# Mutating a minibinder against a DUF4160 protein

The target is a DUF4160 domain-containing protein from the bacterium Butyrivibrio proteoclasticus. The sequence used here may represent a single domain of it.

Target sequence: MPSFPNLLGFKIFIWSNEGCPLEPAHIHVTDNIPSKNATKFWILSNGKVELASNGSHLSEKDLSRLKRALEDYTDVYVAKWEAYHNVKATFHDKMN

Starting binder, 77 residues: QNLANLSPKAMRSAIKMIVMMLSESPKVSKADKARARRLQRRFKTASAREKARIYREVNAIAKRALGGTMPFLNDDD

In silico complex, binder last:
């Protein structure tokens, strides 16, 4: 499970996916123990992020702050995603 | 490692991440913080070859000053 430096006190990580079709590029955040159900952001093809689910129950204020902070680093997250999964990333905004 | 082939845009983002880590650490010297910030500024206008050199130099500062794992150099999970 790849992880990154914390942002705003939150853990930032890529959850391992087993035996399933690989989803579009995404990143998880939590203030607790990393899990598959932690708050999830899609990484979009333009480098922005979009909230997919809020499983860590983060406040609206924290989600807004995290969105802005994560968007500075999406190139790093995608590079690690591709290396970890050994594939070219697909993006939620390109999945028609 | 295979992650050494980052695009210039990804290098810029990684440098920003490293500068943030250095800035937040009370144990990192003022000189190392200042040098990392100067390298970040030079990165913007550097040639592709110089960008790669600057990226490696920023990582070298972080490895020496923080002693920890960097996102693209030591990431086995």
């Amino acid at each position: 499970m790849p992880s990154f430096p914390n942002l705003l006190g939150f853990k930032i990580f890529i959850w391992s996916n087993e035996g399933c079709p690989l989803e579009p590029a995404h990143i998880h955040v939590t203030d607790n123990i990393p899990s598959k159900n932690a708050t999830k952001f899609w990484i979009l093809s333009n480098g922005k992020v979009e909230l997919a689910s809020n499983g860590s129950h983060l406040s609206e204020k924290d989600l807004s702050r995290l969105k802005r902070a994560l968007e500075d680093y999406t190139d790093v997250y995608v590079a690690k995603w591709e290396a970890y999964h050994n594939v070219k990333a697909t993006f939620h905004d390109k999945m028609n | 490692q295979n992650l050494a082939n980052l695009s210039p845009k990804a290098m810029r983002s990684a440098i920003k991440m490293i500068v943030m880590m250095l800035s937040e650490s009370p144990k990192v010297s003022k000189a190392d913080k200042a040098r990392a910030r100067r390298l970040q500024r030079r990165f913007k206008t550097a040639s592709a070859r110089e960008k790669a050199r600057i990226y490696r130099e920023v990582n070298a500062i972080a490895k020496r000053a923080l002693g920890g794992t960097m996102p693209f150099l030591n990431d086995d999970d």

The site has two parts. The target's N-terminal segment supplies M1, P2 and S3 in a strand and F4, P5, N6 and L7 in a loop, with I12 nearby. A helical surface supplies acidic D72 and D75, along with Y73, V76, Y77, A79, K80 and Y84. All structures and outcomes here are computed, and none is measured experimentally.

The starting binder uses mainly helix 1. Its K9 and A10 rest against target D75, S13 hydrogen-bonds to the backbone of target D72, and K16 forms a salt bridge with target D72. Binder M17, M20 and M21 together cover target P5, L7, Y73 and V76. Each mutant is made from, and compared with, the best design so far, called the working design. Mutations always refer to the binder.

## A14K

A14, in helix 1, just grazes target V76. With lysine here, the mutant scores below the starting design, and the model cannot place it reliably. A long, charged side chain probably fits poorly beside the nonpolar valine. Alanine stays.

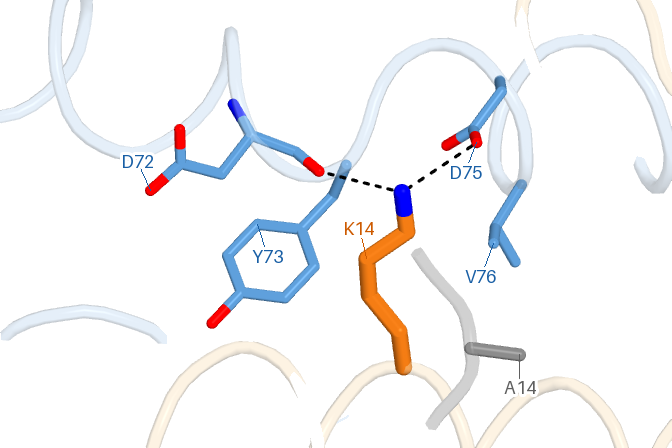
A14K with target D72, Y73, D75 and V76, showing the old side chain in gray, the new one in orange and target residues in blue. The close-ups each come from a single predicted structure, whose polar contacts are dashed; a bond that most other predictions lack is treated as absent in the text.

## A14V and D77E

The same alanine becomes valine, while the binder's terminal D77, which lies against target P2, becomes glutamate. The pair comes out far behind in the prediction, with no dependable structure, and is dropped. Both replacements of A14 add bulk, so space there may be tight, although the effect of D77E is not separated here.

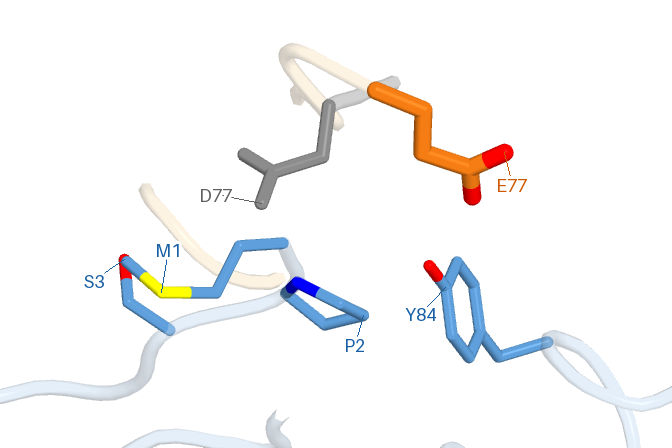
D77E with target M1, P2, S3 and Y84.

## M17Y

M17, in helix 1, contacts target P5, Y73 and V76, where the two parts of the site meet. Replacing it with tyrosine is predicted to strengthen binding.

Y17 keeps those partners and adds target F4, L7 and Y77. It also hydrogen-bonds to the backbone of target P5 and to target Y77, while binder S13 gains contact with target V76. The ring likely fills this largely nonpolar junction more completely, with its hydroxyl linking loop and helix. This mutant becomes the working design.

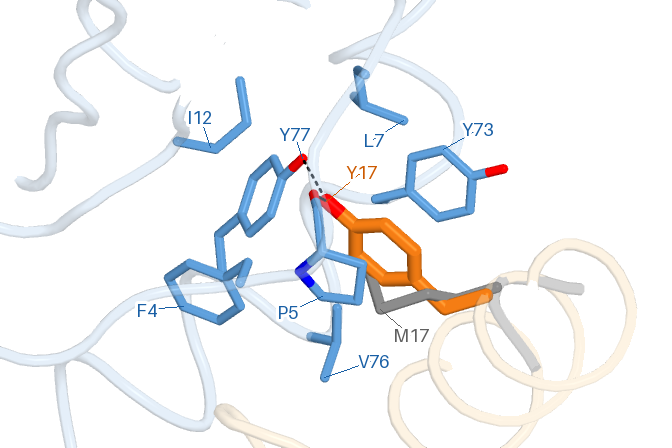
M17Y among target F4, P5, L7, I12, Y73, V76 and Y77.

## K16R and Y17F

K16, which pairs with target D72 and leans on target Y73, becomes arginine, and neighboring Y17 loses its hydrogen-bonding hydroxyl. The mutant scores far below the working design and is set aside. No trustworthy complex emerges, and this pair alone cannot show which seemingly conservative mutation is responsible.

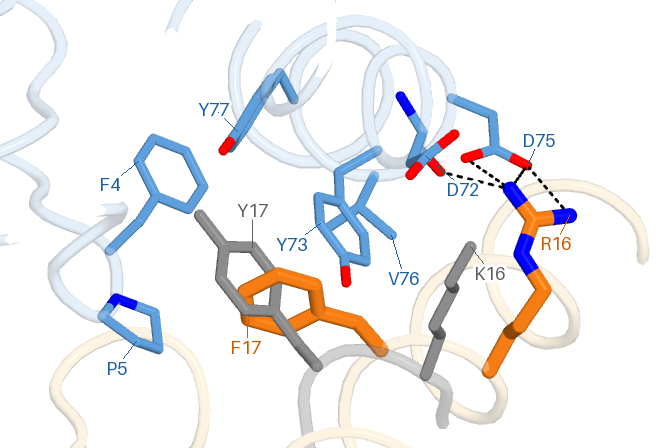
Y17F and K16R with target F4, P5, D72, Y73, D75, V76 and Y77.

## A10D and Y17M

A10, in helix 1 against target D75, becomes aspartate, and Y17 at the junction reverts to methionine. By the model, this mutant is much less likely to bind, and its placement is uncertain. The reversion presumably gives up the tyrosine's gains, while the new carboxylate may repel target D75. Neither mutation is kept.

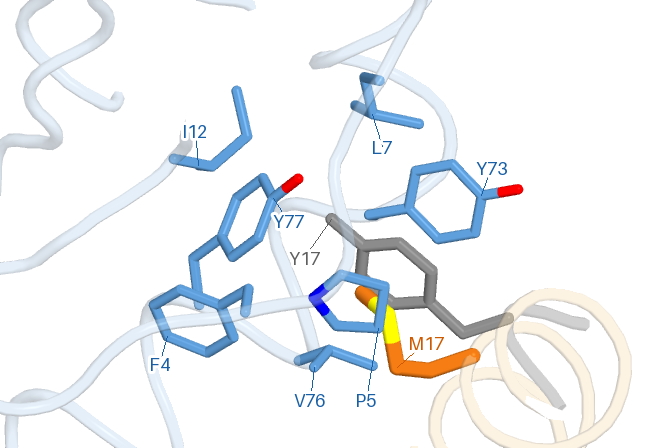
Y17M with target F4, P5, L7, I12, Y73, V76 and Y77.

## Y17F

Y17, hydrogen-bonded to target P5 and Y77, now becomes phenylalanine with no accompanying mutation. This is predicted to destabilize the complex greatly, leaving no reliable bound structure.

Removing the hydroxyl is therefore enough for a large loss, without K16R. The ring probably needs its polar tip to sit favorably here. Since the starting binder docks with methionine, the hydroxyl is not a requirement for every side chain. Tyrosine stays.

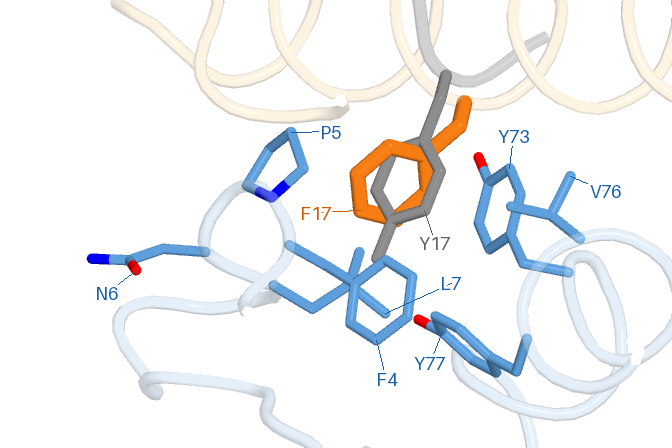
Y17F with target F4, P5, N6, L7, Y73, V76 and Y77.

## A10V and S23N

In helix 1, A10 beside target D75 becomes valine, and S23, which has no lasting target contact, becomes asparagine. The mutant comes out ahead in the prediction.

V10 still meets target D75, and N23 remains off the interface. Binder K9 now forms a salt bridge with target D75, and S13 hydrogen-bonds to that same aspartate, leaving target D72 and V76. The larger valine may adjust how the helix sits, though neither mutation is tested alone. Both are carried forward.

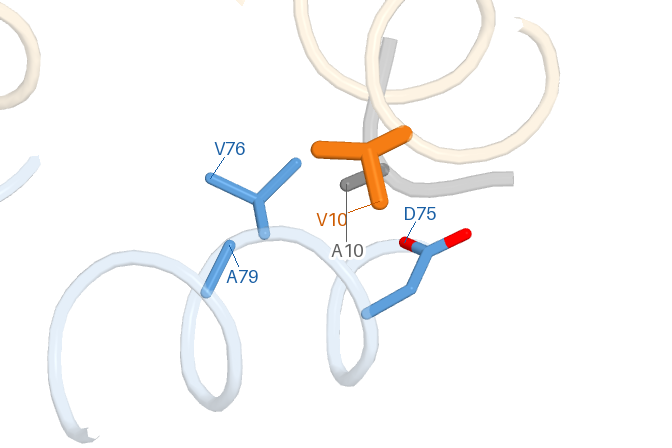
A10V with target D75, V76 and A79.

## N2I, M11Q and K63F

N2 lies in the binder's opening loop, M11 in helix 1 and K63 in helix 3, and none touches the target consistently. The triple mutant scores above the working design.

The new side chains also lack steady contacts, but the interface changes elsewhere. Binder V10 reaches target V76, while M20 leaves target L7. In the binder's C-terminal strand, L73 gains a backbone hydrogen bond with target S3, and N74 hydrogen-bonds to target K80. The benefit appears indirect, and the contacts do not reveal which mutation causes it. All three join the working design.

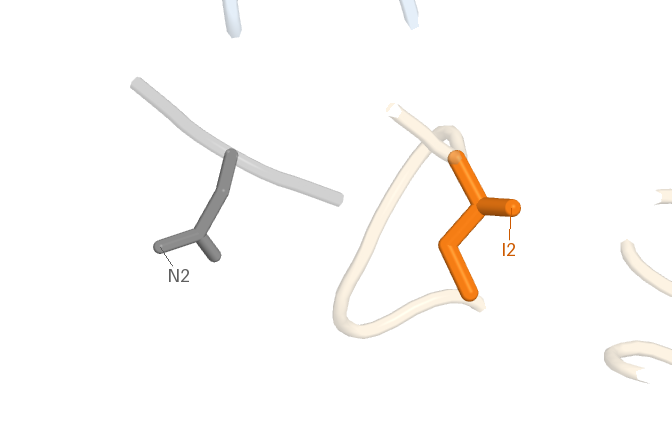
N2I, with the old binder laid onto the new pose and no target residue close enough to draw.

## M21L

M21, in helix 1, sits against target P5. Leucine in its place is predicted to weaken binding.

L21 still touches the proline, and M20 regains target L7. However, the backbone hydrogen bonds from binder L73 to target S3 and from binder D75 to target M1 disappear. Branched leucine may adapt to the proline less readily than flexible methionine, disturbing the strand pairing. Methionine is retained.

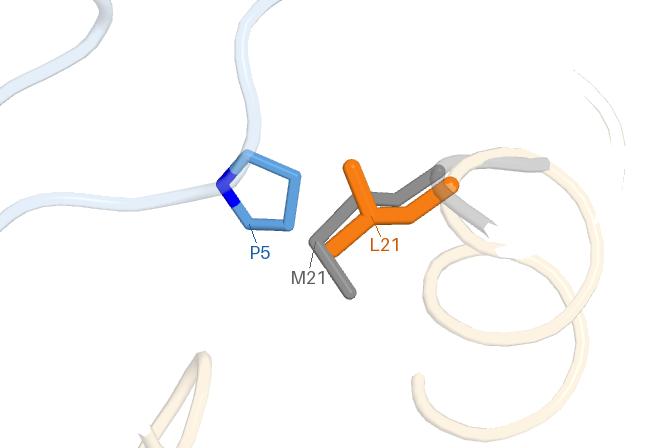
M21L beside target P5.

## K9R, T69E and P71S

K9 in helix 1 now only brushes target D75. In the loop before the binder's strand, T69 has no regular partner, and P71 lightly touches target S3, F4 and P5. With all three mutated, the prediction is about level with the working design.

R9 forms a salt bridge with target D75, E69 stays free, and S71 skims target K80. Binder V10 loses target V76, and L73 loses its bond to target S3. Gains and losses may cancel, and the working design is unchanged.

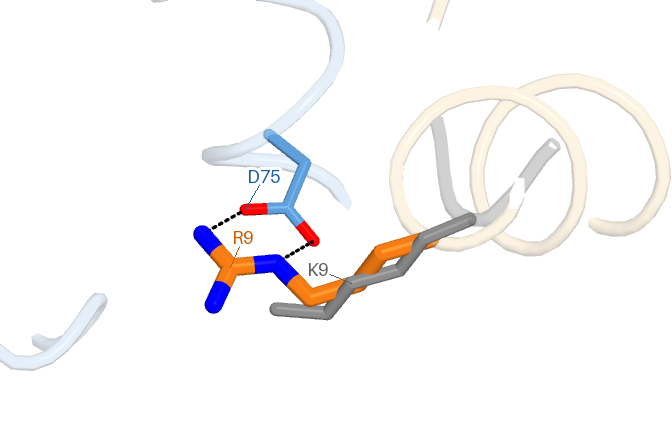
K9R beside target D75.

## K9R and P71S

This mutant replaces K9, near target D75, and P71, near the target's N-terminal segment, while leaving T69 alone. It comes out behind in the prediction and is not kept.

R9 makes only slight contact with target D75, as does S71 with target K80. The binder's strand loses its hydrogen bonds to target M1, S3 and K80. Proline's rigidity may help position that strand. Comparison with the previous mutant suggests that T69E compensates, although it makes no contact that explains how.

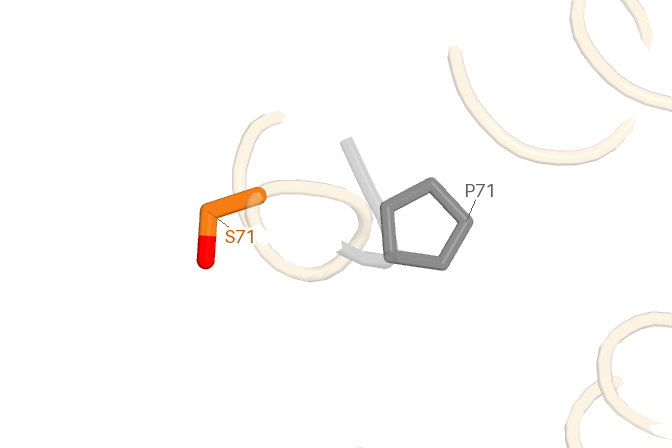
P71S, with the old binder superimposed on the new pose and no target residue near enough to show.

## K9R and A36G

K9, loosely touching target D75, again becomes arginine, and A36, off the interface in helix 2, becomes glycine. The pair is predicted to destabilize the complex.

R9 makes the salt bridge to target D75, yet backbone pairing with target M1 and S3 is lost. Glycine may loosen helix 2, but every mutant containing R9 loses the bond to target S3, so arginine could also contribute. Both mutations are discarded.

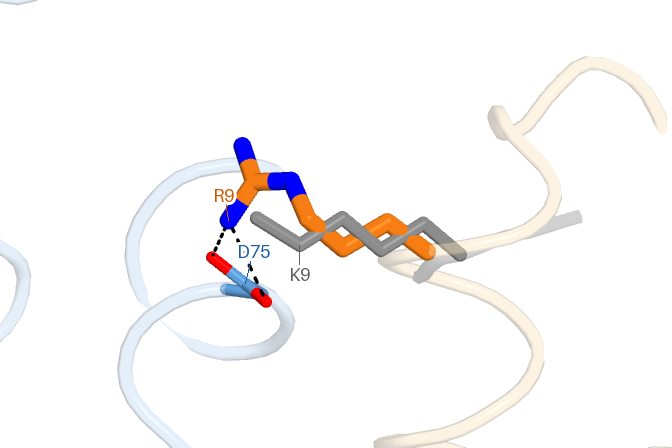
K9R with target D75.

## Y17L and L73M

Y17 occupies the junction of the target's loop and helix, and L73 pairs through its backbone with target S3. Changing them to leucine and methionine, respectively, gives a mutant that scores below the working design.

M73 preserves the backbone bond. L17 reaches only target P5 and Y73, giving up target F4, L7 and Y77 along with the tyrosine's hydrogen bonds. Position 17 is thus the likelier source of the loss. Neither mutation is adopted.

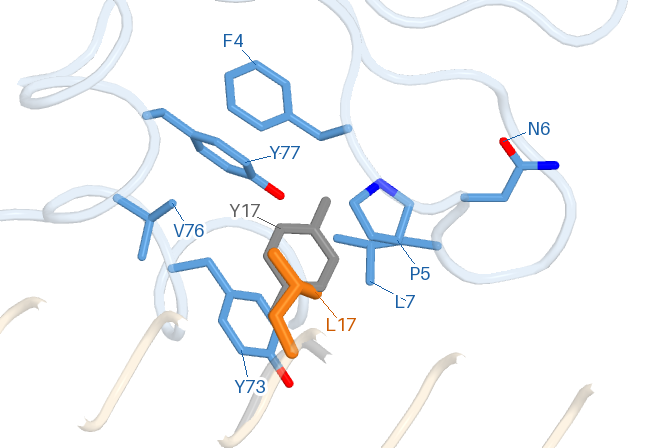
Y17L with target F4, P5, N6, L7, Y73, V76 and Y77.

## K9Y, S13A and D76L

In helix 1, K9 grazes target D75 and S13 hydrogen-bonds to it, while D76 in the binder's tail brushes target M1. The triple mutant is less likely to bind, by the model.

The binder shifts on the target. Y9 contacts target A79 and hydrogen-bonds to target E82, and L76 nestles among target P2, K80, A83 and Y84. But A13 lacks serine's hydroxyl, V10 loses target D75 and V76, and K16 switches its salt bridge from target D72 to target D75. The new contacts apparently do not repay the disruption along helix 1, and the working design stands.

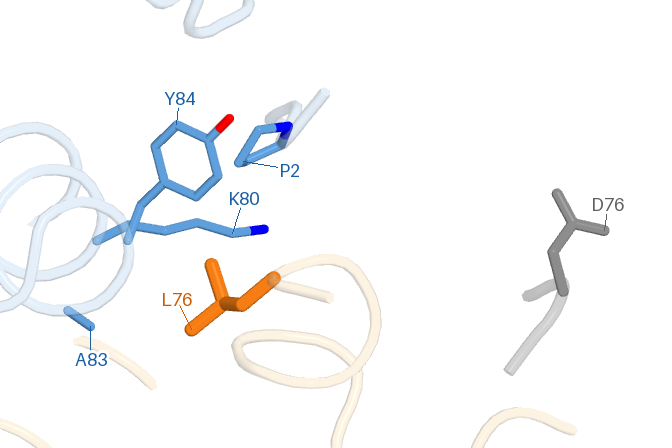
D76L with target P2, K80, A83 and Y84, the old binder laid onto the new pose.

## D77E

In the working design, terminal D77 has no persistent target contact. Lengthening it to glutamate leaves predicted binding essentially unchanged. E77 is likewise free, although binder N74 loses its hydrogen bond to target K80. This points toward A14V as the cause of the earlier large loss, with the caution that the surrounding sequence has since changed. Aspartate stays.

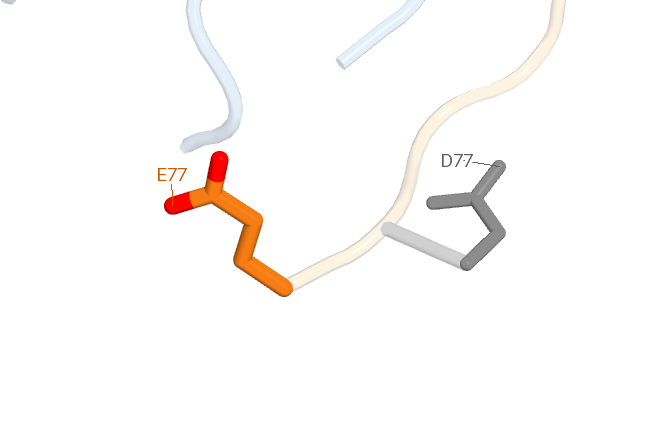
D77E, with the old binder overlaid on the new pose and no target residue within drawing range.

## N74M

N74, in the binder's strand, hydrogen-bonds to target K80. The methionine mutant scores about the same as the working design.

M74 lies against target K80 and Y84, the backbone of binder F72 hydrogen-bonds to that lysine, and M20 touches target L7 again. These contacts seem to substitute for the asparagine's bond without improving on it. The mutation is not carried forward.

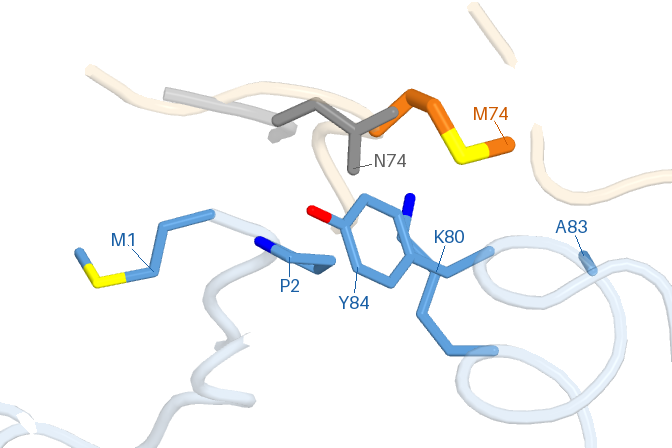
N74M with target M1, P2, K80, A83 and Y84.

## The final design

The best design is the one produced by N2I, M11Q and K63F, which also carries M17Y, A10V and S23N. It comes out far ahead of the starting binder in the prediction, and its interface is modelled with confidence.

Final sequence: QILANLSPKVQRSAIKYIVMMLNESPKVSKADKARARRLQRRFKTASAREKARIYREVNAIAFRALGGTMPFLNDDD

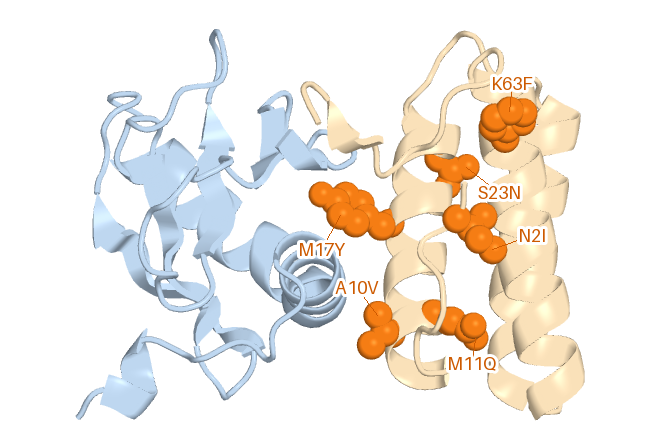
The whole final complex, with the target in pale blue, the binder in pale orange and side chains that differ from the start as orange spheres.

## What this target wants from a binder

Above all, the predictions favor tyrosine at binder position 17, with its ring among target F4, P5, L7, Y73 and Y77 and its hydroxyl bonded to the target's P5 backbone and Y77. Along the same helix, the favored design places methionine at 21 against target P5, lysine at 16 opposite target D72, serine at 13 bonded to target D75, and a compact nonpolar valine at 10 over target D75 and V76.

The predictions also favor a binder strand paired with the target's N terminus. Binder F72 covers target F4, P5 and V76, and the backbones of binder L73 and D75 bond to target S3 and M1. Binder position 74 accepts either asparagine or methionine beside target K80.

The clearest mutations to avoid are Y17F, A14K and M21L. Methionine also trails tyrosine at 17, and combined mutants cast doubt on leucine at 17, valine at 14 and an acid at 10. An added salt bridge or nonpolar patch brings no predicted gain in these mutants when the helix contacts or strand pairing are lost along with it.